Side-chain recognition of a rice jacalin-type lectin domain

The target, a jacalin-type lectin domain-containing protein from Oryza, presents a chemically mixed site. Its strands and loops place lysines, arginines and carboxylates among small hydroxyl groups and leucines, so a binder must cover nonpolar surface without leaving polar groups stripped of water and unpaired.

Target sequence, possibly one domain of the protein: MATTLAKVGPFGAGGTPVDIDHTLPPDHLKSIKIWYDEDGINGLKFSYLHAANKRKLTTTRVWGDDSGSSDEINIEDDDDYVNKLEGRTDGRTKIKSLRITTKNNNNPDWLGDKTKEGDYFSVPVEDGQIVAFFGRTNQYINALGVYILGTPYQQSTP

Starting 78-residue minibinder: SREEELKKSKEVIDEFFKNPDDEKAVNKLLMAYDKIYRLRDKELAQRALDAFIEAKKRGVLDIYGEEEIRELKELVAQ

Here is the predicted structure of the unmutated complex.
């Protein structure tokens, strides 16, 4: 079987890069915690299972700032997963809003700025799942991107 | 409030010790680390330190937790 980890984004601009430890390749997201206020997305922390040992967990530190309101997405069922990231960015300040969709919750609430300001972006995943994030931070979350793990093929002919 | 956050943090650690091989309990501990540390409570930090060491010994954490363990050790030692 062959699997592919794709990197999409980041969406937004500013700050300096923040990323996962690539010696711990992601296989499955377990929890995502997002801090936000009416101006946008302040912070992010997430945990995931390793590709090499799905029993073992790792987590990031808090990216950005753990201020404001928070929401936590817990991927509790073995067959649940994240399949879409949406957001809005003005390319200058923190990400304005985010919506993270899972198989089991296909109409989640938007987090952050509710005025729909900023340029919309979307990463829907049809064959695979979102398994981790990367981004850019200063004080807050300036930009966000995703790592996508594709659905394995047992056979493929070009 | 601080008192509520201390109580919630203690509950997360207590749940871990009741079910130290439970992935959900370990995950809650990992996700709570930053709050636990920022509360600067030595007794809470000692309990968290014991929990991270136990989780690592049981093999439910890979290489995660080395810096957190160091940070907790330093806090408790102050």
């Amino acid at each position: 079987m062959a699997t592919t980890l794709a990197k999409v984004g980041p969406f937004g601009a500013g700050g300096t890069p923040v990323d996962i430890d690539h010696t711990l390749p992601p296989d499955h997201l377990k929890s995502i915690k997002i801090w936000y206020d009416e101006d946008g997305i302040n912070g992010l922390k997430f945990s995931y299972l390793h590709a090499a040992n799905k029993r073992k967990l790792t987590t990031t530190r808090v990216w950005g700032d753990d201020s404001g309101s928070s929401d936590e997405i817990n991927i509790e069922d073995d067959d649940d997963y994240v399949n879409k990231l949406e957001g809005r960015t003005d390319g200058r300040t923190k990400i304005k809003s985010l919506r993270i969709t899972t198989k089991n919750n296909n109409n989640p609430d938007w987090l952050g700025d509710k005025t729909k300001e900023g340029d919309y972006f979307s990463v829907p995943v049809e064959d695979g799942q979102i398994v981790a994030f990367f981004g850019r931070t200063n004080q807050y979350i300036n930009a966000l991107g995703v790592y996508i793990l594709g659905t394995p093929y047992q056979q493929s002919t070009p | 409030s601080r008192e509520e956050e201390l109580k919630k943090s203690k509950e997360v650690i207590d749940e871990f010790f009741k079910n130290p091989d439970d992935e959900k309990a370990v995950n809650k501990l990992l996700m709570a680390y930053d709050k636990i540390y920022r509360l600067r409570d030595k007794e809470l930090a000692q309990r968290a330190l014991d929990a991270f060491i136990e989780a690592k010994k049981r093999g439910v954490l890979d290489i995660y937790g080395e810096e957190e363990i160091r940070e907790l050790k330093e806090l408790v030692a102050q």

All structures and binding effects described here are computed, and confirming them would take experiments. Every mutation is made in the binder, and each mutant is compared with the reference, the best design up to that point.

1. The mutation p.Met31Tyr replaces a helix 2 methionine lying against target Ser31, Lys33, Lys45 and Phe46. Modelled in complex with the target, this mutant is seemingly a far weaker binder. No reliable pose emerges, perhaps because a rigid ring cannot fit where a flexible chain does.

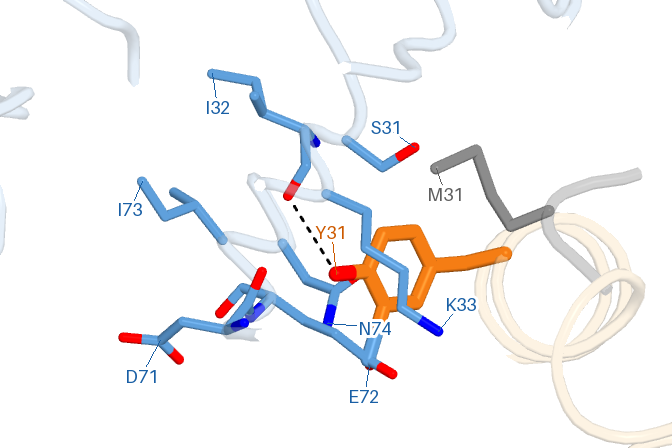
Close-up of p.Met31Tyr near target Ser31, Ile32 and Lys33, with the old side chain gray, the new one orange and target residues blue. The close-ups each come from a single predicted structure, whose polar contacts are dashed; the description keeps to bonds found in a majority of the models.

2. Also in helix 2, p.Asn27Val removes an amide that hydrogen-bonds to target Ser31 and Ser47. It would seem to raise predicted affinity, and the mutant becomes the reference. Valine packs against target Leu57, suggesting that nonpolar contact is worth more here than hydrogen bonds that water could also supply.

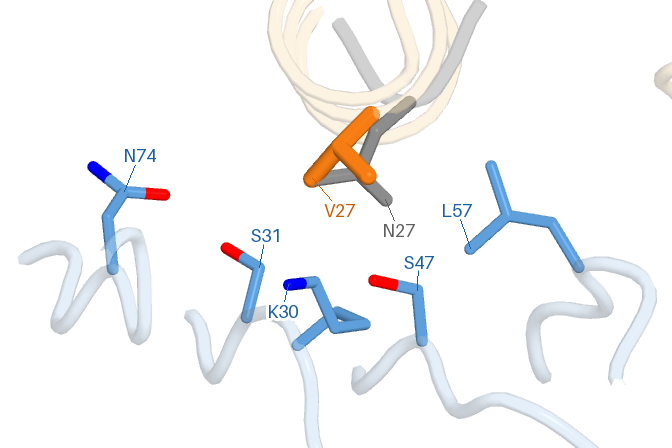
Position 27 in p.Asn27Val, with target Ser31, Ser47 and Leu57.

3. One turn earlier, p.Glu23Ile replaces the salt-bridge partner of target Lys30. The modelled complex forms less readily. Isoleucine reaches target Leu49 and Leu57, but that packing apparently fails to repay the lost charge pair.

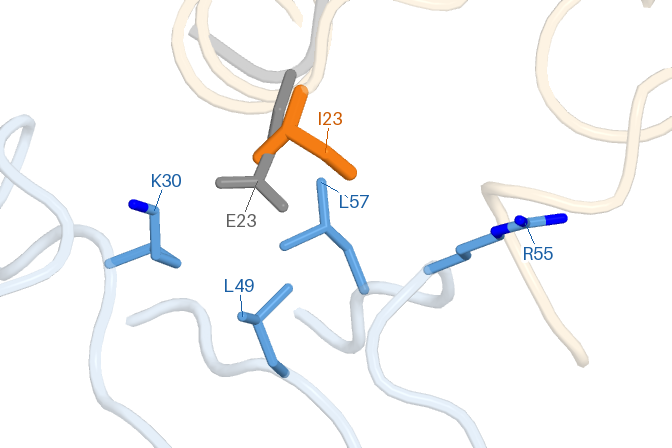
The p.Glu23Ile site beside target Lys30, Leu49 and Leu57.

4. In helix 4, p.Glu71Gln neutralises a carboxylate paired with target Arg61. By the model's reckoning, the mutant is a weaker binder than the reference. Glutamine only grazes the arginine; since the two side chains are similar in size, charge is probably what matters.

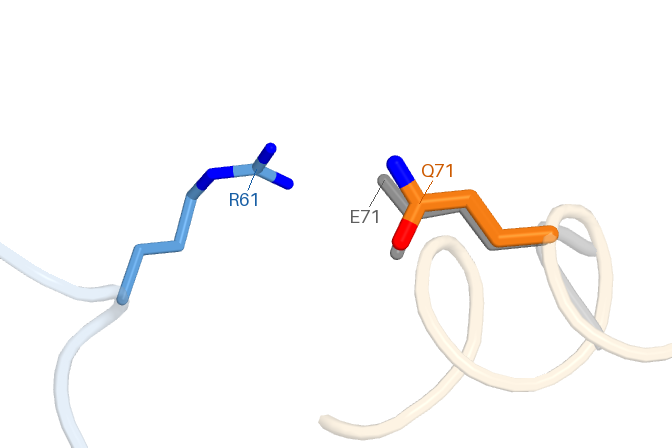
Close-up of p.Glu71Gln and target Arg61.

5. The mutation p.Glu68Asp shortens another helix 4 partner of target Arg61. The mutant is predicted to engage the target more strongly and becomes the reference. The salt bridge survives, and a shorter chain may lose less freedom in forming it. Elsewhere, binder Val27 gains contact with target Lys30, Met31 with target Ser47, and the Arg58 backbone with target Arg55, while binder Leu30 loses a backbone hydrogen bond to target Lys45.

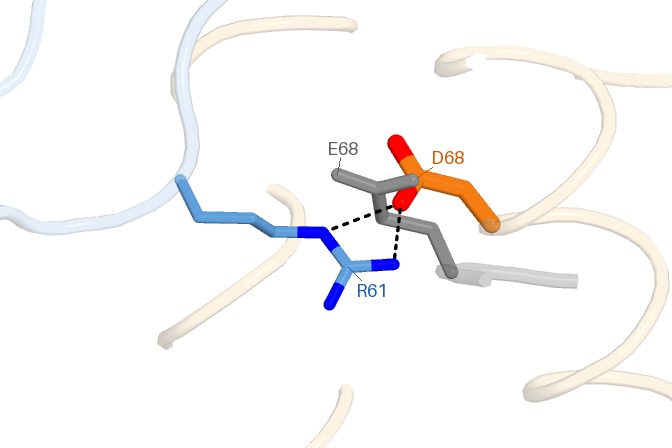
Position 68 in p.Glu68Asp, with target Arg61.

6. In p.Tyr33Lys, a helix 2 ring that only brushes target Arg61 gives way to an amine. In the modelled complex, this mutant appears to be a much weaker binder. Lysine puts a positive charge close to the arginine, so repulsion may contribute, as may loss of the ring itself.

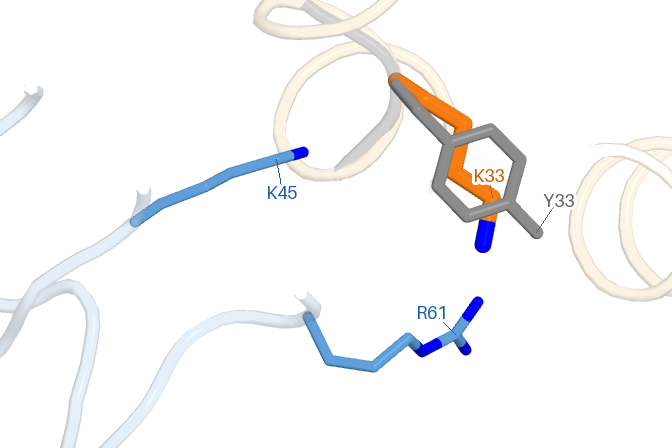
The p.Tyr33Lys site with target Lys45 and Arg61.

7. The mutation p.Leu61Phe enlarges a loop residue in marginal contact with target Lys56. It would seem to lower predicted affinity. The ring only skims target Lys56 and Leu57, while binder Arg58 and Tyr64 lose hydrogen bonds to target Arg55 and Asp21, respectively, and binder Asp34 lies near the like-charged target Asp66. The bulk may shift the binder without adding useful packing.

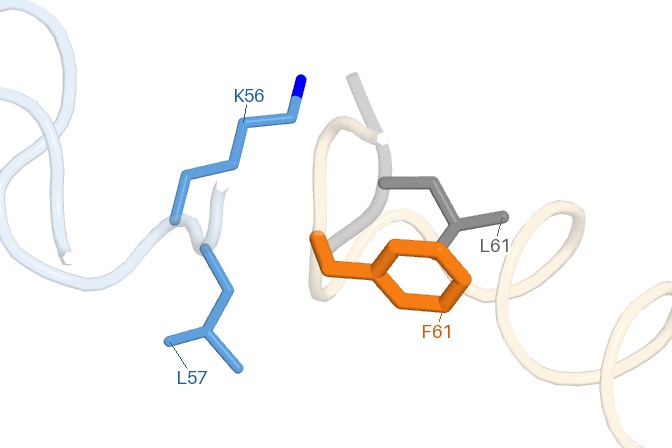
Close-up of p.Leu61Phe beside target Lys56 and Leu57.

8. With p.Tyr33Val, the tyrosine at the edge of target Arg61 becomes small and nonpolar. The complex is predicted to form far less readily. Valine scarcely reaches target Lys45, and binder Asp62 loses its hydrogen bond to target Thr58. Repulsion cannot account for both mutations at position 33; the ring may support the binder's shape or placement, although its sparse contacts leave this unresolved.

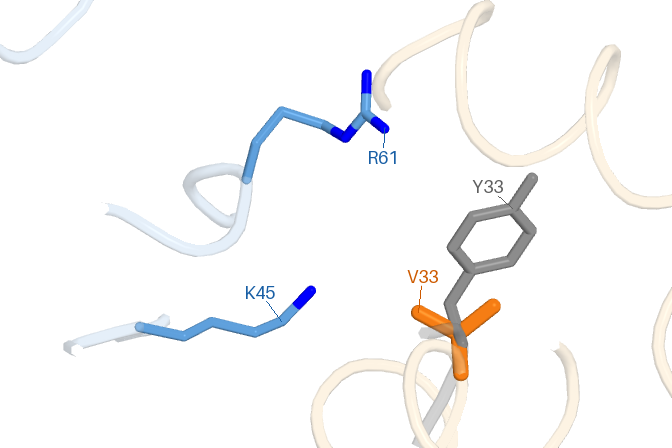
Position 33 in p.Tyr33Val, with target Lys45 and Arg61.

9. The mutation p.Asp62Glu lengthens a loop residue that rests on target Leu24 and Thr58 and hydrogen-bonds to the latter. The model rates the mutant a weaker binder than the reference. Glutamate instead hydrogen-bonds to target Asn53, lies against Lys56 and pairs its backbone with Arg55 and Leu57. Binder Glu23 loses its salt bridge and Val27 its contact with target Leu57, so the extra length seems to displace the binder.

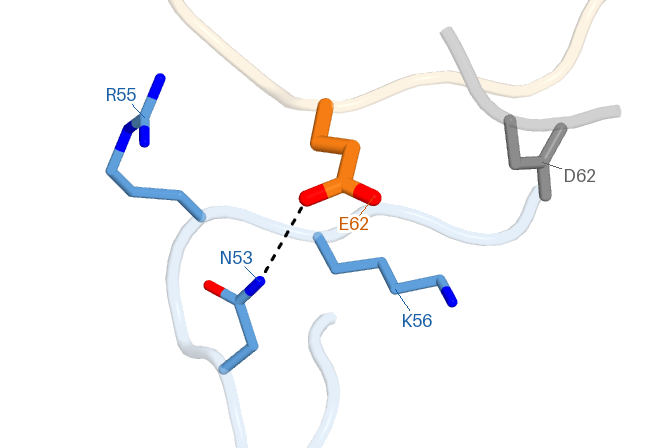
The p.Asp62Glu site near target Asn53, Arg55 and Lys56, with the old binder laid onto the new pose.

10. The mutation p.Met31Ile introduces branching where methionine now spans target Ser31 to Lys33 and Lys45 to Ser47. The mutant is expected to engage the target far less strongly. Isoleucine keeps much of the packing and adds a backbone hydrogen bond to target Lys45, but misses Ile32 and Ser47. Hydrophobicity alone seems insufficient without methionine's reach and flexibility.

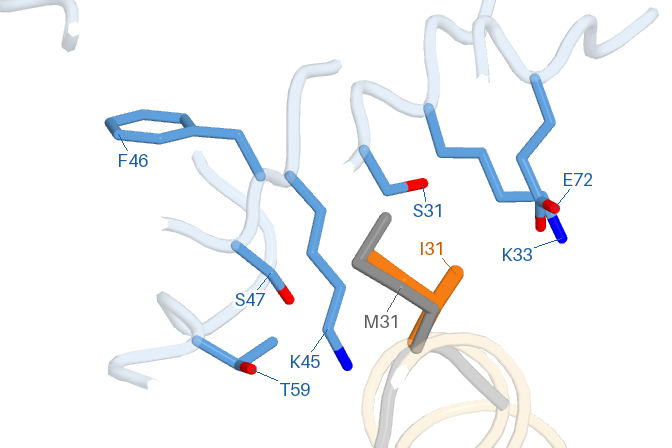
Close-up of p.Met31Ile with target Ser31, Lys33, Lys45, Phe46 and Ser47.

11. In p.Val60Tyr, a ring is added to a loop residue whose backbone hydrogen-bonds to that of target Leu57. Modelled with the target, the mutant is seemingly a stronger binder, and it becomes the reference. The backbone bond persists while tyrosine both packs against and hydrogen-bonds to target Arg55, which also gains a salt bridge with binder Asp21. A ring bearing a hydroxyl plausibly suits arginine's long chain and flat, polar tip.

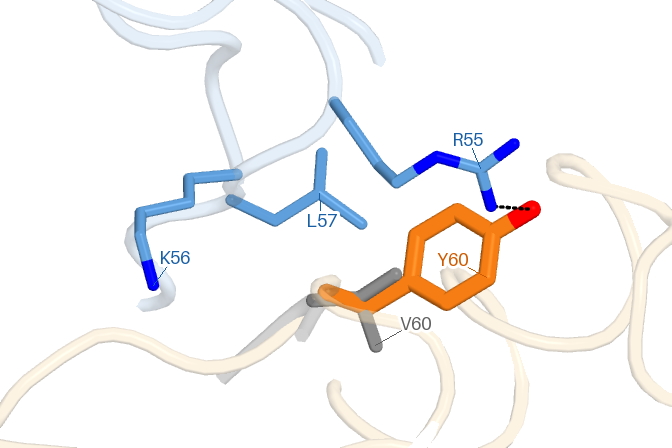
Position 60 in p.Val60Tyr, with target Arg55, Lys56 and Leu57.

12. The mutation p.Leu30Val trims a helix 2 side chain resting on target Leu57 and Thr59. It would seem to leave predicted affinity about where it was, and the reference stands. Valine retains only Thr59, which suggests that a smaller nonpolar group suffices.

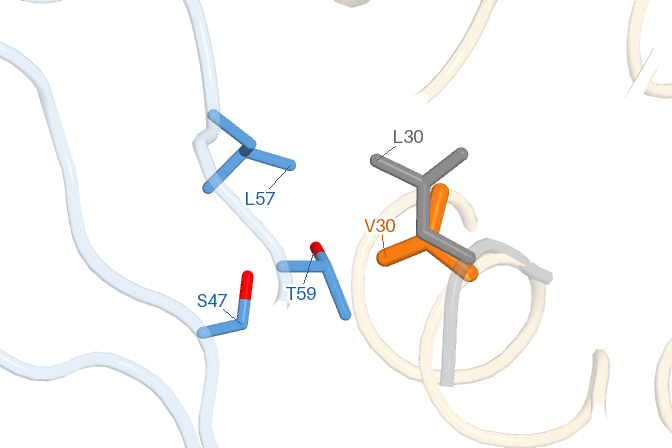
The p.Leu30Val site with target Ser47, Leu57 and Thr59.

13. Further along helix 2, p.Arg38His replaces the salt-bridge partner of target Asp66. The modelled complex forms about as readily, so arginine is retained. Histidine makes no lasting contact, implying that this ion pair, perhaps exposed to water, contributes little.

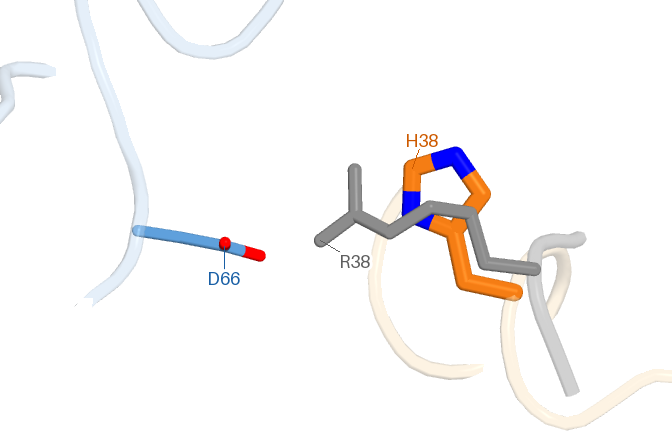
Close-up of p.Arg38His and target Asp66.

14. The mutation p.Asp21Glu extends the binder loop carboxylate paired with target Arg55. By the model's reckoning, the mutant binds about as well as the reference, which is kept. Glutamate finds no stable partner, so the benefit of p.Val60Tyr probably owes more to the tyrosine than to this salt bridge.

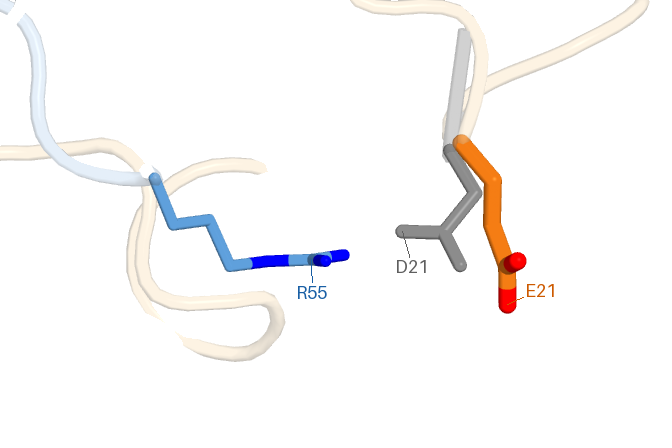
Position 21 in p.Asp21Glu, with target Arg55.

15. In p.Met31Ser, a small hydroxyl group replaces the methionine covering target Ser31, Lys33, Lys45 to Ser47 and Thr59. The mutant is predicted to engage the target much less strongly. Only a backbone hydrogen bond to target Lys45 is made here, and binder Val27 loses contact with target Lys30. Serine presumably leaves the space unfilled.

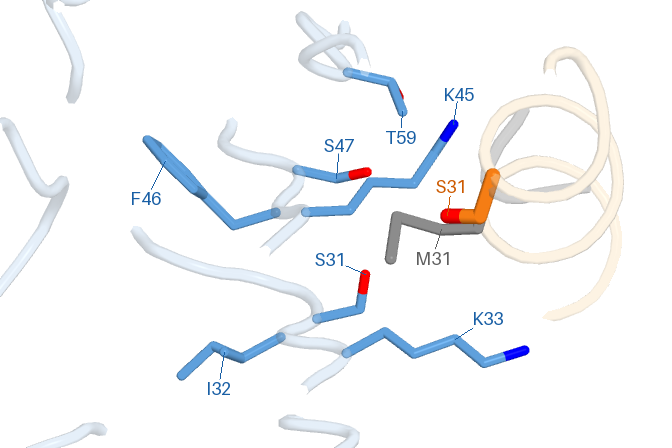
The p.Met31Ser site with target Ser31, Lys33, Lys45, Phe46, Ser47 and Thr59.

16. The mutation p.Leu30Gln puts an amide where leucine meets target Leu57 and Thr59. In the modelled complex, this mutant appears to be a far weaker binder. Glutamine packs against and hydrogen-bonds to target Thr59 and makes a backbone hydrogen bond to Lys45. Since valine also gives up Leu57 without evident cost, burying a polar group is the likelier problem.

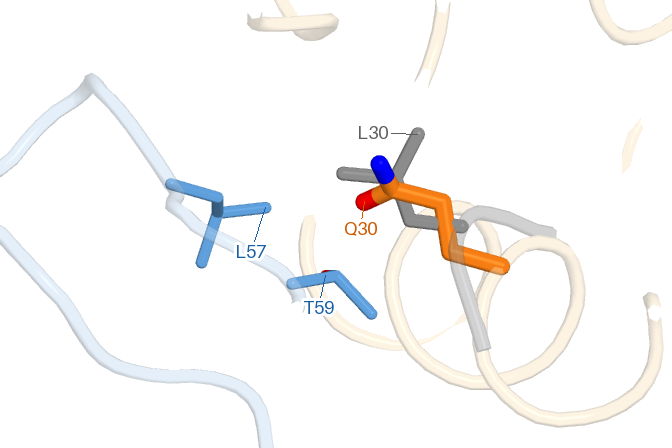
Close-up of p.Leu30Gln beside target Leu57 and Thr59.

17. With p.Met31Asn, a short amide replaces the methionine stretching between target Ser31, Lys45 and Thr59. This would seem to lower predicted affinity greatly. Asparagine hydrogen-bonds to target Ser31 and, through the backbone, to Lys45, but packs only against the latter. As with the other replacements, methionine's close fit is apparently not reproduced.

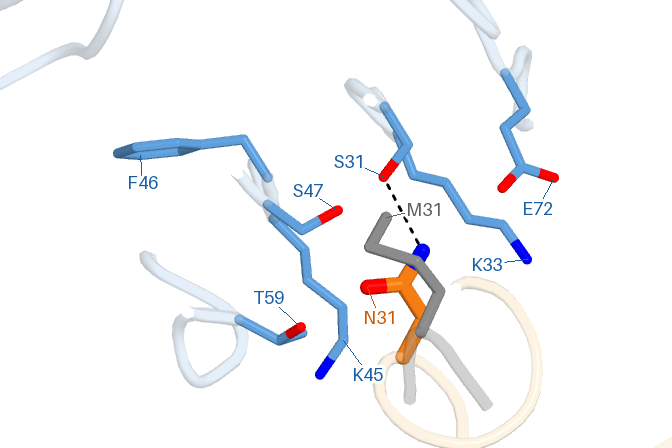
Position 31 in p.Met31Asn, with target Ser31, Lys33, Lys45 and Phe46.

The best design is mutant 11, which combines p.Asn27Val, p.Glu68Asp and p.Val60Tyr. It is predicted to bind far better than the starting design, with a confidently modelled interface.

Final sequence: SREEELKKSKEVIDEFFKNPDDEKAVVKLLMAYDKIYRLRDKELAQRALDAFIEAKKRGYLDIYGEEDIRELKELVAQ

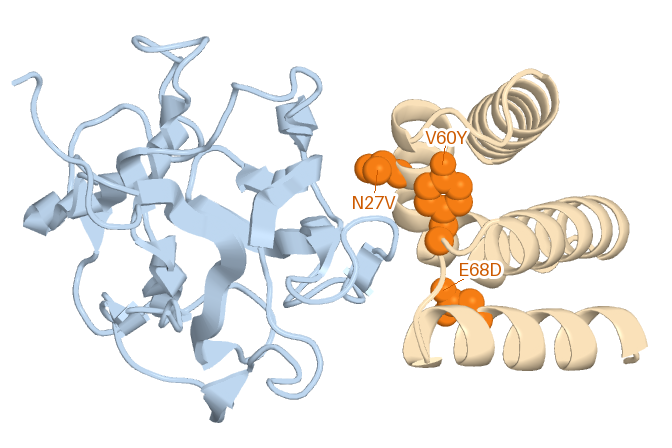
The whole final complex, with the target pale blue, the binder pale orange and side chains that differ from the start as orange spheres.

The predictions favor a nonpolar face on binder helix 2: valine at position 27 against target Lys30 and Leu57, leucine or valine at 30 over target Thr59, and above all the long, unbranched Met31 across the strands. Binder Tyr33 is also worth preserving, although the reason is uncertain. Around this face, they favor binder Glu23 for target Lys30, Asp68 and Glu71 for target Arg61, Tyr60 for target Arg55, and the short Asp62 for target Thr58. The salt bridges of binder Asp21 and Arg38 appear dispensable. The changes to avoid, on these predictions, are polar groups at 30, aromatic, branched or short polar replacements at 31, lysine or valine at 33, loss of charge at 23 or 71, and added bulk at 61 or 62.